# Mutational analysis of a minibinder against a flavodoxin-like protein

The target is a flavodoxin-like fold domain-containing protein from Bacilli.

Target sequence: MNTTVLIGHPYPKSYNYAILERVKEKTNATVINLIEDNFNPAMLSNDLAGFSRGNFADPLVGKYQNILSQTDKLIIITPIWWYGLPAIYKGFLDKVMLKGFSYREESGRLVGTLNNIKETILITTAESPKWYIKYFASNPIRTLRKRVFKDMGLKNVKWVHLGNITKTSDKNRNKFLDYVERIS

Starting binder sequence: SELEREVRENGDVHNIPASEAALRDLEATRRAMERGEDPEEGQSEANLRLLRRVIAIRKRLLAELKRQ

Predicted complex (target, then binder):
């Protein structure tokens, strides 16, 4: 089983990297670290020039597509900022998930094509608890899972969340890390 | 109160089946947190206290909705 982890937190001491280390203890994962790669999240005119044909100008896009083409299980580790993906993760979706790679058009509809990825785990961190995000923030993670990821063909998308990230106890943080290891 | 206003504005509190489903999930979450069985919610006394208040408000709002 080929596991890939996507991470892009700008702070090396972020709890996101503690989560990554637990995933790596369980799996021999390939790691896409957008910060270490100096990935540019902005979709500029050169990026758009071949967009409708599924072409890309950024060589990192080709690298990431090759890794994802060989992936059975995808783990995404991200904070939630402004109830959404940080810009660098959104840029990854914008620039990598192109026509002919993650979807095709069929009878006026988009059909997702990342069918090799059998399981996807979205691991998020925030100050807000999971119940608050679900029922007070109009559940933006639902849209990400049920529309965005589904339209790419990602299957069995699980959402795992650590809330109250700065104020919870070390004991609770360790329980979360153990849980992440079990599901990885 | 301000919390009740937030629940009315941002919660899914105007549809009986949706409100009932949300309450079941919130109550299960509260029970798991009280038992120390929920690894995801970032257990703290403040988090649990807020959740309890939200549940109480939602129960009252659901009862009001059912009387209409």
């Amino acid at each position: 089983m080929n596991t890939t982890v996507l991470i892009g937190h700008p702070y090396p001491k972020s709890y996101n990297y503690a989560i990554l280390e637990r995933v790596k203890e369980k799996t021999n994962a390939t790691v896409i670290n957008l910060i270490e790669d100096n990935f540019n999240p902005a979709m500029l005119s050169n990026d758009l020039a071949g967009f409708s044909r599924g072409n890309f100008a950024d060589p990192l896009v080709g690298k990431y597509q090759n890794i994802l083409s060989q992936t059975d299980k995808l783990i995404i580790i991200t904070p939630i900022w402004w109830y959404g993906l940080p810009a660098i993760y959104k840029g990854f979706l914008d620039k990598v998930m192109l026509k002919g790679f993650s979807y095709r058009e069929e009878s006026g509809r988009l059909v997702g094509t990342l069918n090799n990825i059998k399981e996807t785990i979205l691991i998020t961190t925030a100050e807000s608890p999971k119940w608050y995000i679900k029922y007070f923030a109009s559940n933006p993670i639902r849209t990400l899972r049920k529309r965005v990821f589904k339209d790419m063909g990602l299957k069995n998308v699980k959402w795992v969340h650590l809330g109250n990230i700065t104020k919870t106890s070390d004991k609770n943080r360790n329980k979360f890390l153990d849980y992440v290891e079990r599901i990885s | 109160s301000e919390l009740e206003r937030e629940v009315r504005e941002n919660g899914d509190v105007h549809n009986i089946p949706a409100s009932e489903a949300a309450l079941r999930d919130l109550e299960a979450t509260r029970r798991a947190m009280e038992r120390g069985e929920d690894p995801e919610e970032g257990q703290s006394e403040a988090n649990l206290r807020l959740l309890r208040r939200v549940i109480a408000i939602r129960k009252r709002l659901l009862a009001e909705l059912k009387r209409q």

All structures and effects on binding are computed rather than measured, and reflect how a structure prediction model judges the interface.

## The binder's central loop and its surroundings

The starting binder is the initial template. In p.Glu40Asn/p.Glu41Met, it gives up two loop glutamates: Glu40 forms a salt bridge with target Lys130, hydrogen-bonds to the target backbone at His161 and Gly163 and touches target Tyr179, while Glu41 bonds to the backbone of target Lys130 and Trp131. In a word, the prediction is worse. The mutant cannot be placed reliably on the target, perhaps because the carboxylates help anchor the loop.

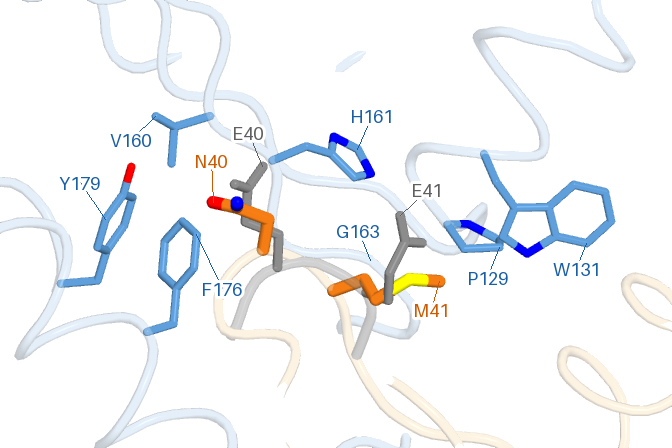
The p.Glu40Asn/p.Glu41Met sites, with old side chains gray, new ones orange and target residues, including Trp131, His161 and Gly163, blue. Dashes in these pictures mark polar contacts in a single prediction; some don't hold up in repeat predictions, and the text doesn't count them.

The mutant p.Asn10Gln/p.Glu40Ile replaces the same salt-bridging glutamate along with binder Asn10, which rests on target Phe136. Next to the template, it is predicted to bind worse. Gln10 adds hydrogen bonds to target Phe136 and Ser138, but Ile40 merely leans on target His161, so the loop's lost polar contacts probably outweigh the gain.

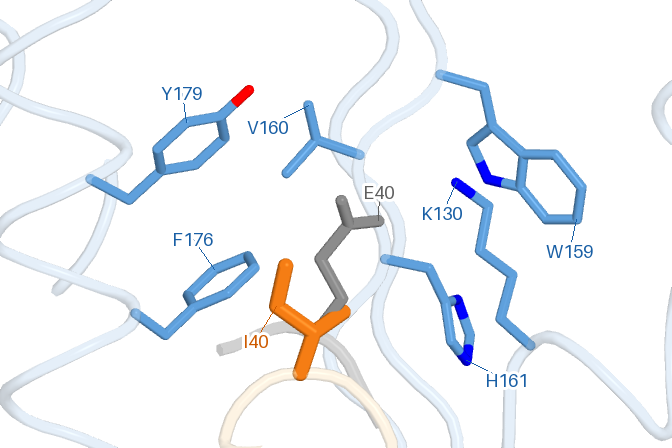
The p.Glu40Ile mutation beside target Lys130, His161 and Tyr179.

In p.Leu26Val/p.Pro39Trp, the original leucine lies against target Trp131 and Tyr135, and the proline against target Tyr179. Should the pair be adopted, the target is expected to be held far more weakly. No dependable complex emerges; thinner packing at position 26 or crowding at 39 could be responsible.

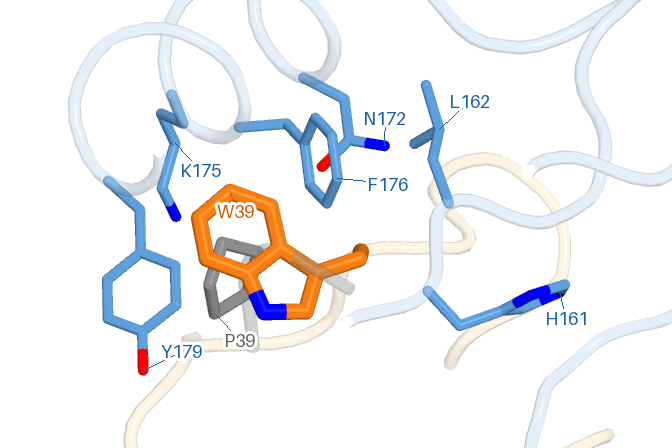
The p.Pro39Trp mutation near target Lys175, Phe176 and Tyr179.

The single mutation p.Glu40Leu isolates the glutamate that links target Lys130, His161 and Gly163. When it is applied, predicted contact with the target weakens. Leu40 settles against target Phe176 and Tyr179 without the salt bridge or hydrogen bonds, suggesting that hydrophobic packing is a poor substitute here.

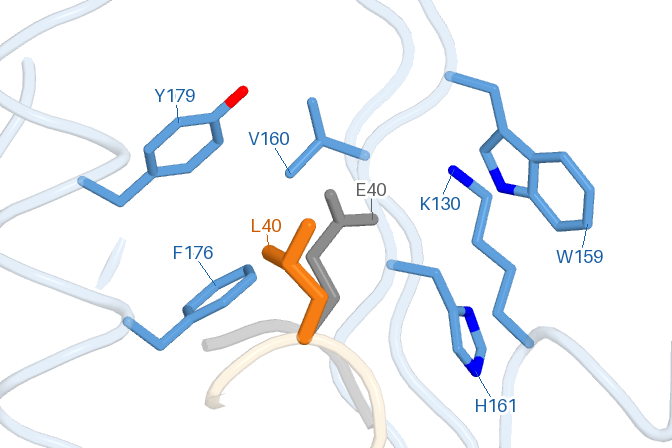
The p.Glu40Leu mutation with target Lys130, Phe176 and Tyr179.

## From the loop into the third helix

The mutant p.Ser44Phe/p.Asn47Glu replaces a serine hydrogen-bonded to target Asn164 and an asparagine that touches target Pro129 and bonds to Trp131. It is predicted to bind far less avidly than the template. Its placement is uncertain, and the added bulk and added charge are both plausible causes.

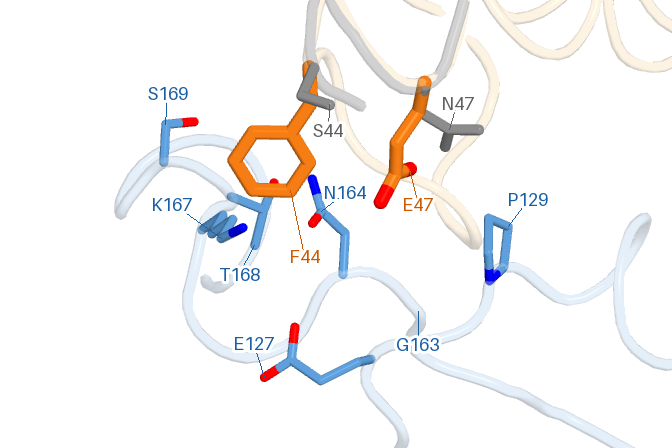
The p.Ser44Phe/p.Asn47Glu mutant laid onto the template's pose, near target Glu127, Pro129 and Asn164.

In p.Arg24Ala/p.Asn47Glu, the same change beside target Trp131 accompanies removal of an arginine with no lasting target contact. Summed up in a word, the computed result is worse. Glu47 still touches target Pro129 but loses the Trp131 hydrogen bond, and binder Glu41 loses its bonds to the target backbone. A further carboxylate may unsettle the loop, although an effect of Ala24 cannot be excluded.

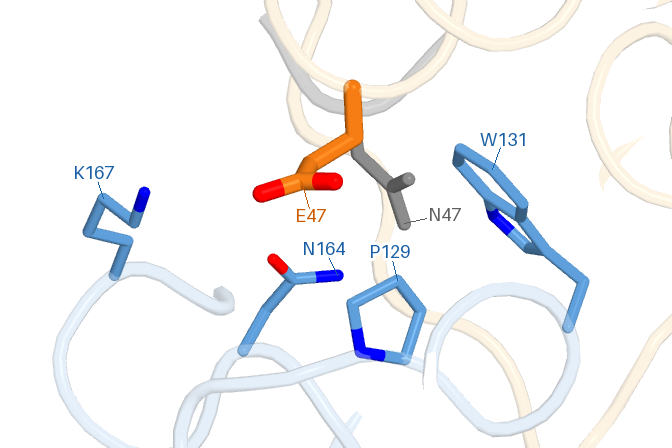
The p.Asn47Glu mutation beside target Pro129 and Trp131.

The pair p.Gln43Thr/p.Ser44Leu alters binder Gln43, whose backbone bonds to target Thr168, and Ser44, the partner of target Asn164. Compared with the template, modelled binding is far worse. No trustworthy pose results. Both mutants that put a large hydrophobe at position 44 fare badly, hinting at a preference for a small polar residue, though neither isolates it.

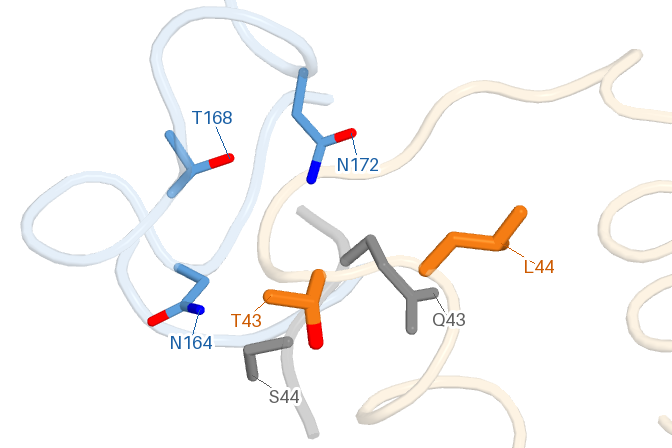
The p.Gln43Thr/p.Ser44Leu sites with target Asn164, Thr168 and Asn172.

The mutation p.Leu51Val shortens a helical side chain that sits against target Trp131. Should it be adopted, the predicted hold on the target is weaker. The new contacts cannot be assigned with confidence, but valine probably falls short of the indole ring, and its β-branch suits a helix less well.

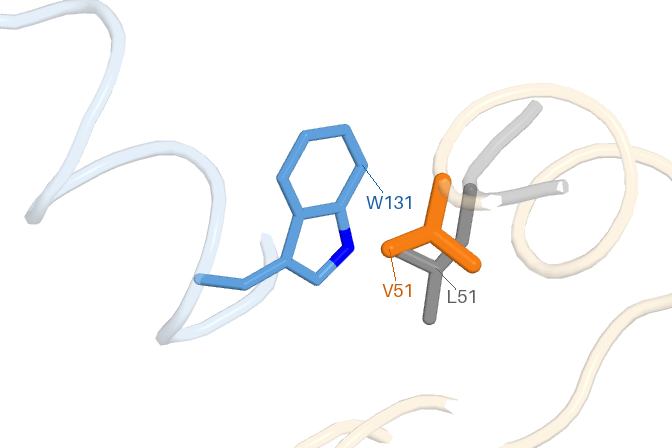
The p.Leu51Val mutation facing target Trp131.

## The target's aromatic patch and the adjoining loop site

The mutant p.Glu6Arg/p.Asn47Phe changes binder Glu6, which lies on target Phe136, and Asn47, the neighbor of target Pro129 and Trp131. When both are applied, contact with the target is predicted to strengthen, and this mutant becomes the template. Arg6 keeps the Phe136 contact and hydrogen-bonds to target Tyr132, while Phe47 packs against target Pro129 and Tyr132. Phenyl rings suit proline and tyrosine surfaces, which may repay the lost Trp131 bond, but the credit cannot be divided between the mutations.

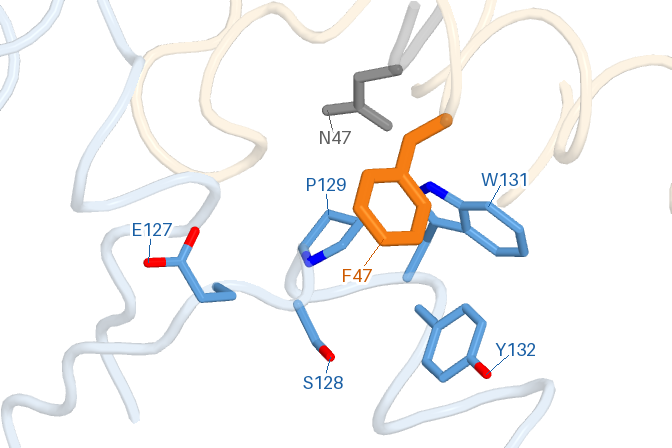
The p.Asn47Phe mutation among target Pro129, Trp131 and Tyr132.

With p.Leu51Tyr, the leucine against target Trp131 is enlarged. This mutant is expected to bind far less avidly than the new template. It has no reliable pose, possibly because the ring does not fit. Together with the valine result, this suggests that the site matches leucine's size and shape closely.

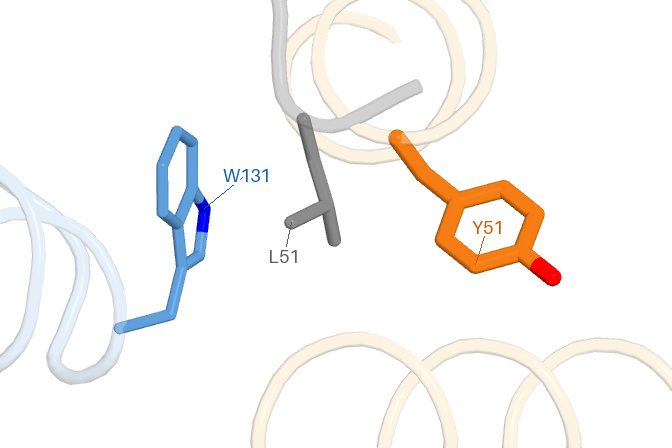
The p.Leu51Tyr mutant laid onto the template's pose beside target Trp131.

The mutation p.Glu40Val removes the glutamate that engages target Lys130, His161 and Gly163 and, in this template, Phe176. The one-word forecast is worse. Val40 retains only the Phe176 contact, and binder Gly42 loses its bond to target Asn164, consistent with the glutamate organizing the surrounding loop.

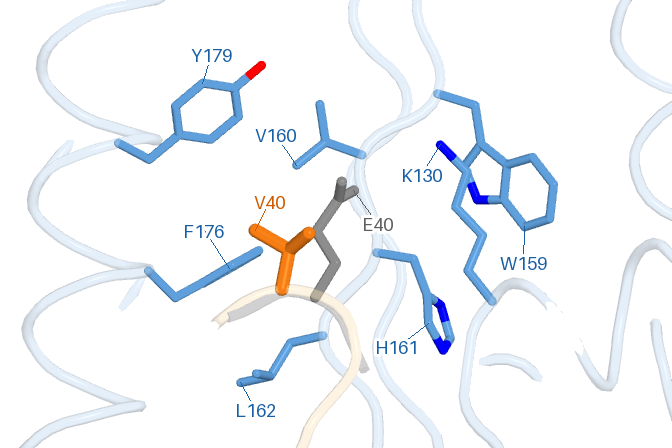
The p.Glu40Val mutation near target Lys130, His161 and Phe176.

## The binder's helices and the loop between them

In p.Leu61Ile/p.Lys66Arg, both original residues lie toward the end of the third helix, without persistent target contact. Next to the template, the mutant is predicted to bind better, and both mutations are carried forward. Neither new residue engages the target steadily, so the contacts do not explain the gain.

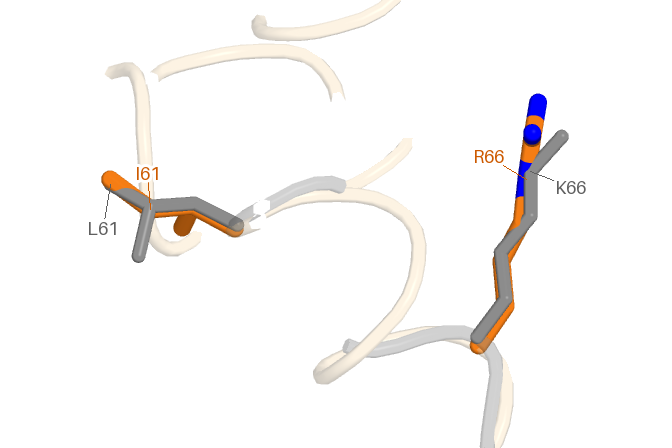
The p.Leu61Ile/p.Lys66Arg sites, with no target residue close enough to be drawn.

The pair p.Glu40Asp/p.Glu41Asp shortens both loop glutamates, which together grip target Pro129, Lys130, Trp131 and His161, while preserving their charge. Were it adopted, the modelled hold would be far weaker. Asp40 makes only backbone bonds, to target Leu162 and Gly163, and Asp41 loses target Trp131. Charge alone seems insufficient without the reach of glutamate.

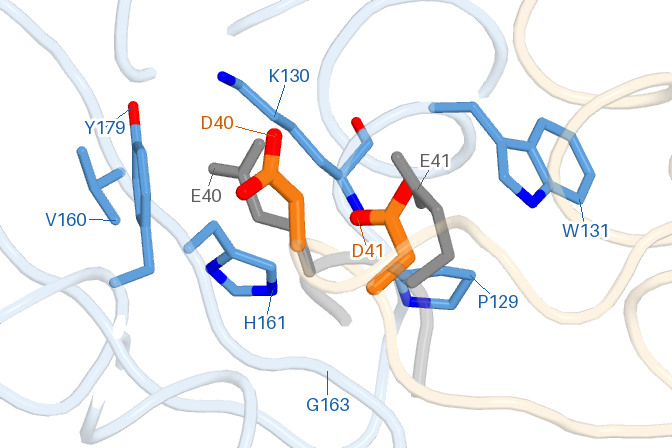
The p.Glu40Asp/p.Glu41Asp sites with target Lys130, Trp131 and His161.

The mutant p.Leu26Val/p.Phe47Tyr trims the leucine on target Trp131 and Tyr135 and adds a hydroxyl to the ring on target Pro129 and Tyr132. When these changes are applied, predicted binding weakens greatly. The complex is no longer well defined. Val26 is common to this and an earlier severe loss, which casts suspicion on it, but burying a hydroxyl could also be costly.

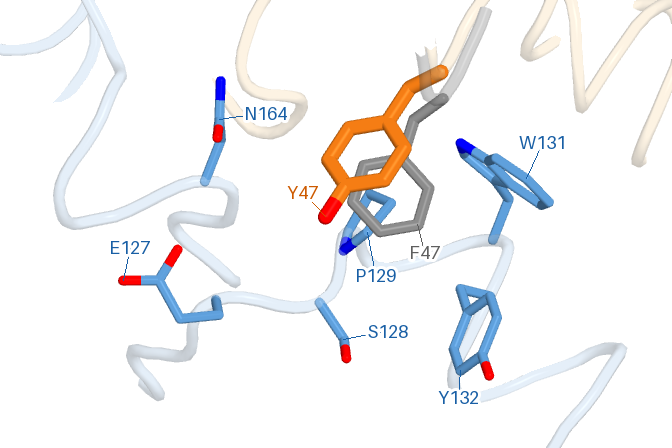
The p.Phe47Tyr mutation near target Pro129, Tyr132 and Asn164.

The mutation p.Pro39Val replaces a proline that now packs against target Lys175 and Phe176 and bonds through its backbone to target Asn172. The mutant is predicted to bind far more avidly than the template and takes its place. Val39 keeps the same partners, and binder Gly36 even loses a bond to target Lys175, so the contacts do not account for the improvement. A compact residue free of proline's ring constraint may let the loop sit with less strain.

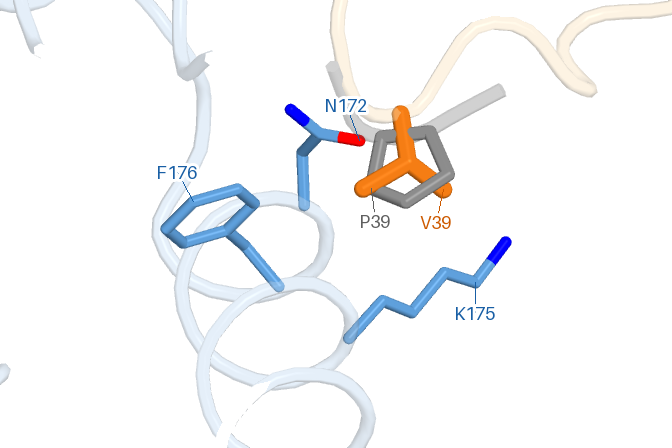
The p.Pro39Val mutation beside target Asn172, Lys175 and Phe176.

In p.Arg6Met/p.Arg58Ala, the binder gives up Arg6, which rests on target Phe136, and Arg58, which bonds to the backbone of target Tyr135. Put briefly, the prediction is far worse. Met6 still touches Phe136, but Ala58 makes no stable contact, and binder Asn10 loses its bonds to the target backbone. The missing Arg58 anchor is a plausible cause, though this mutant does not isolate it.

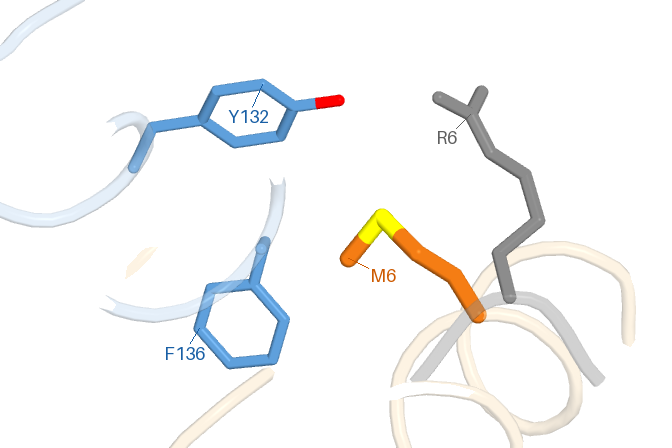
The p.Arg6Met mutation with target Tyr132 and Phe136.

The pair p.Leu26Phe/p.Glu40Tyr puts aromatic rings in place of the leucine on target Trp131 and Tyr135 and the glutamate paired with target Lys130. Beside the template, its computed binding is far worse. No convincing pose is found; crowding and the loss of the carboxylate may both contribute.

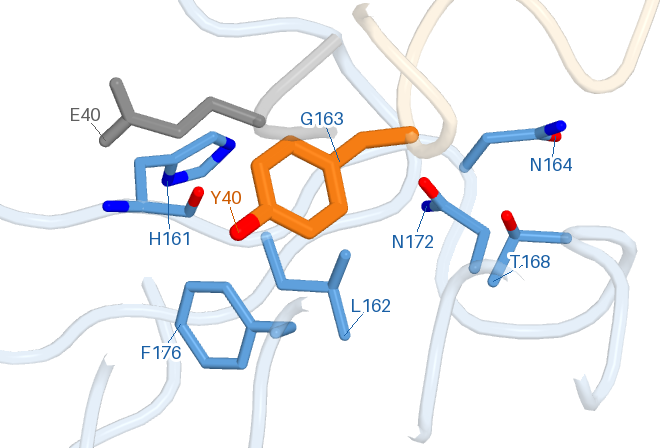
The p.Glu40Tyr mutation, with the mutant laid onto the template's pose, near target His161, Gly163 and Phe176.

## The interface as a whole

The best design is p.Glu6Arg/p.Pro39Val/p.Asn47Phe/p.Leu61Ile/p.Lys66Arg. Its interface is modelled with confidence, and it is predicted to bind far better than the starting binder.

Its sequence: SELERRVRENGDVHNIPASEAALRDLEATRRAMERGEDVEEGQSEAFLRLLRRVIAIRKRILAELRRQ

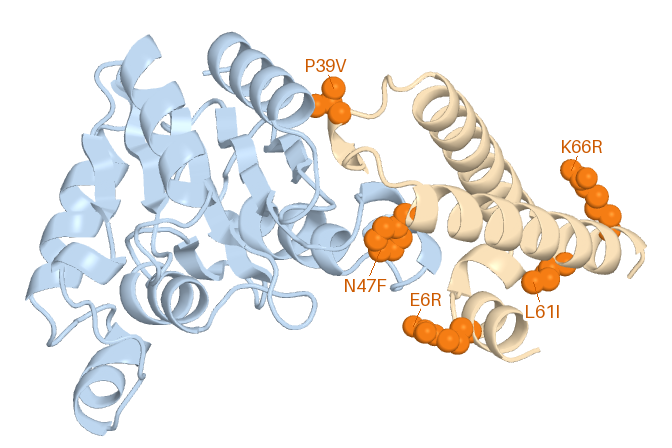
The whole final complex, with the target pale blue, the binder pale orange and side chains that differ from the start as orange spheres.

The predictions favor closely fitted hydrophobic cover over the target's aromatic patch. Binder Leu26, Leu50, Leu51 and Val54 surround target Trp131, and binder Leu3, Arg6 and Val7 cover target Phe136. Binder Phe47, favored together with Arg6, meets target Pro129 and Tyr132. Polar contacts border this patch: binder Asp25 pairs with target Lys134, while binder Asn10 and Arg58 bond to the target backbone.

In the binder's loop, the predictions favor valine at 39 and glutamate at 40, long enough to reach target Lys130 and the His161 backbone, with Glu41 retained beside it. They argue most directly against aliphatic residues at 40 and against valine or tyrosine at 51. On the less certain evidence of paired mutations, they also discourage shortening the loop glutamates, resizing Leu26, placing bulky residues at 39 or 44, putting an acid at 47 and removing the arginines at 6 and 58.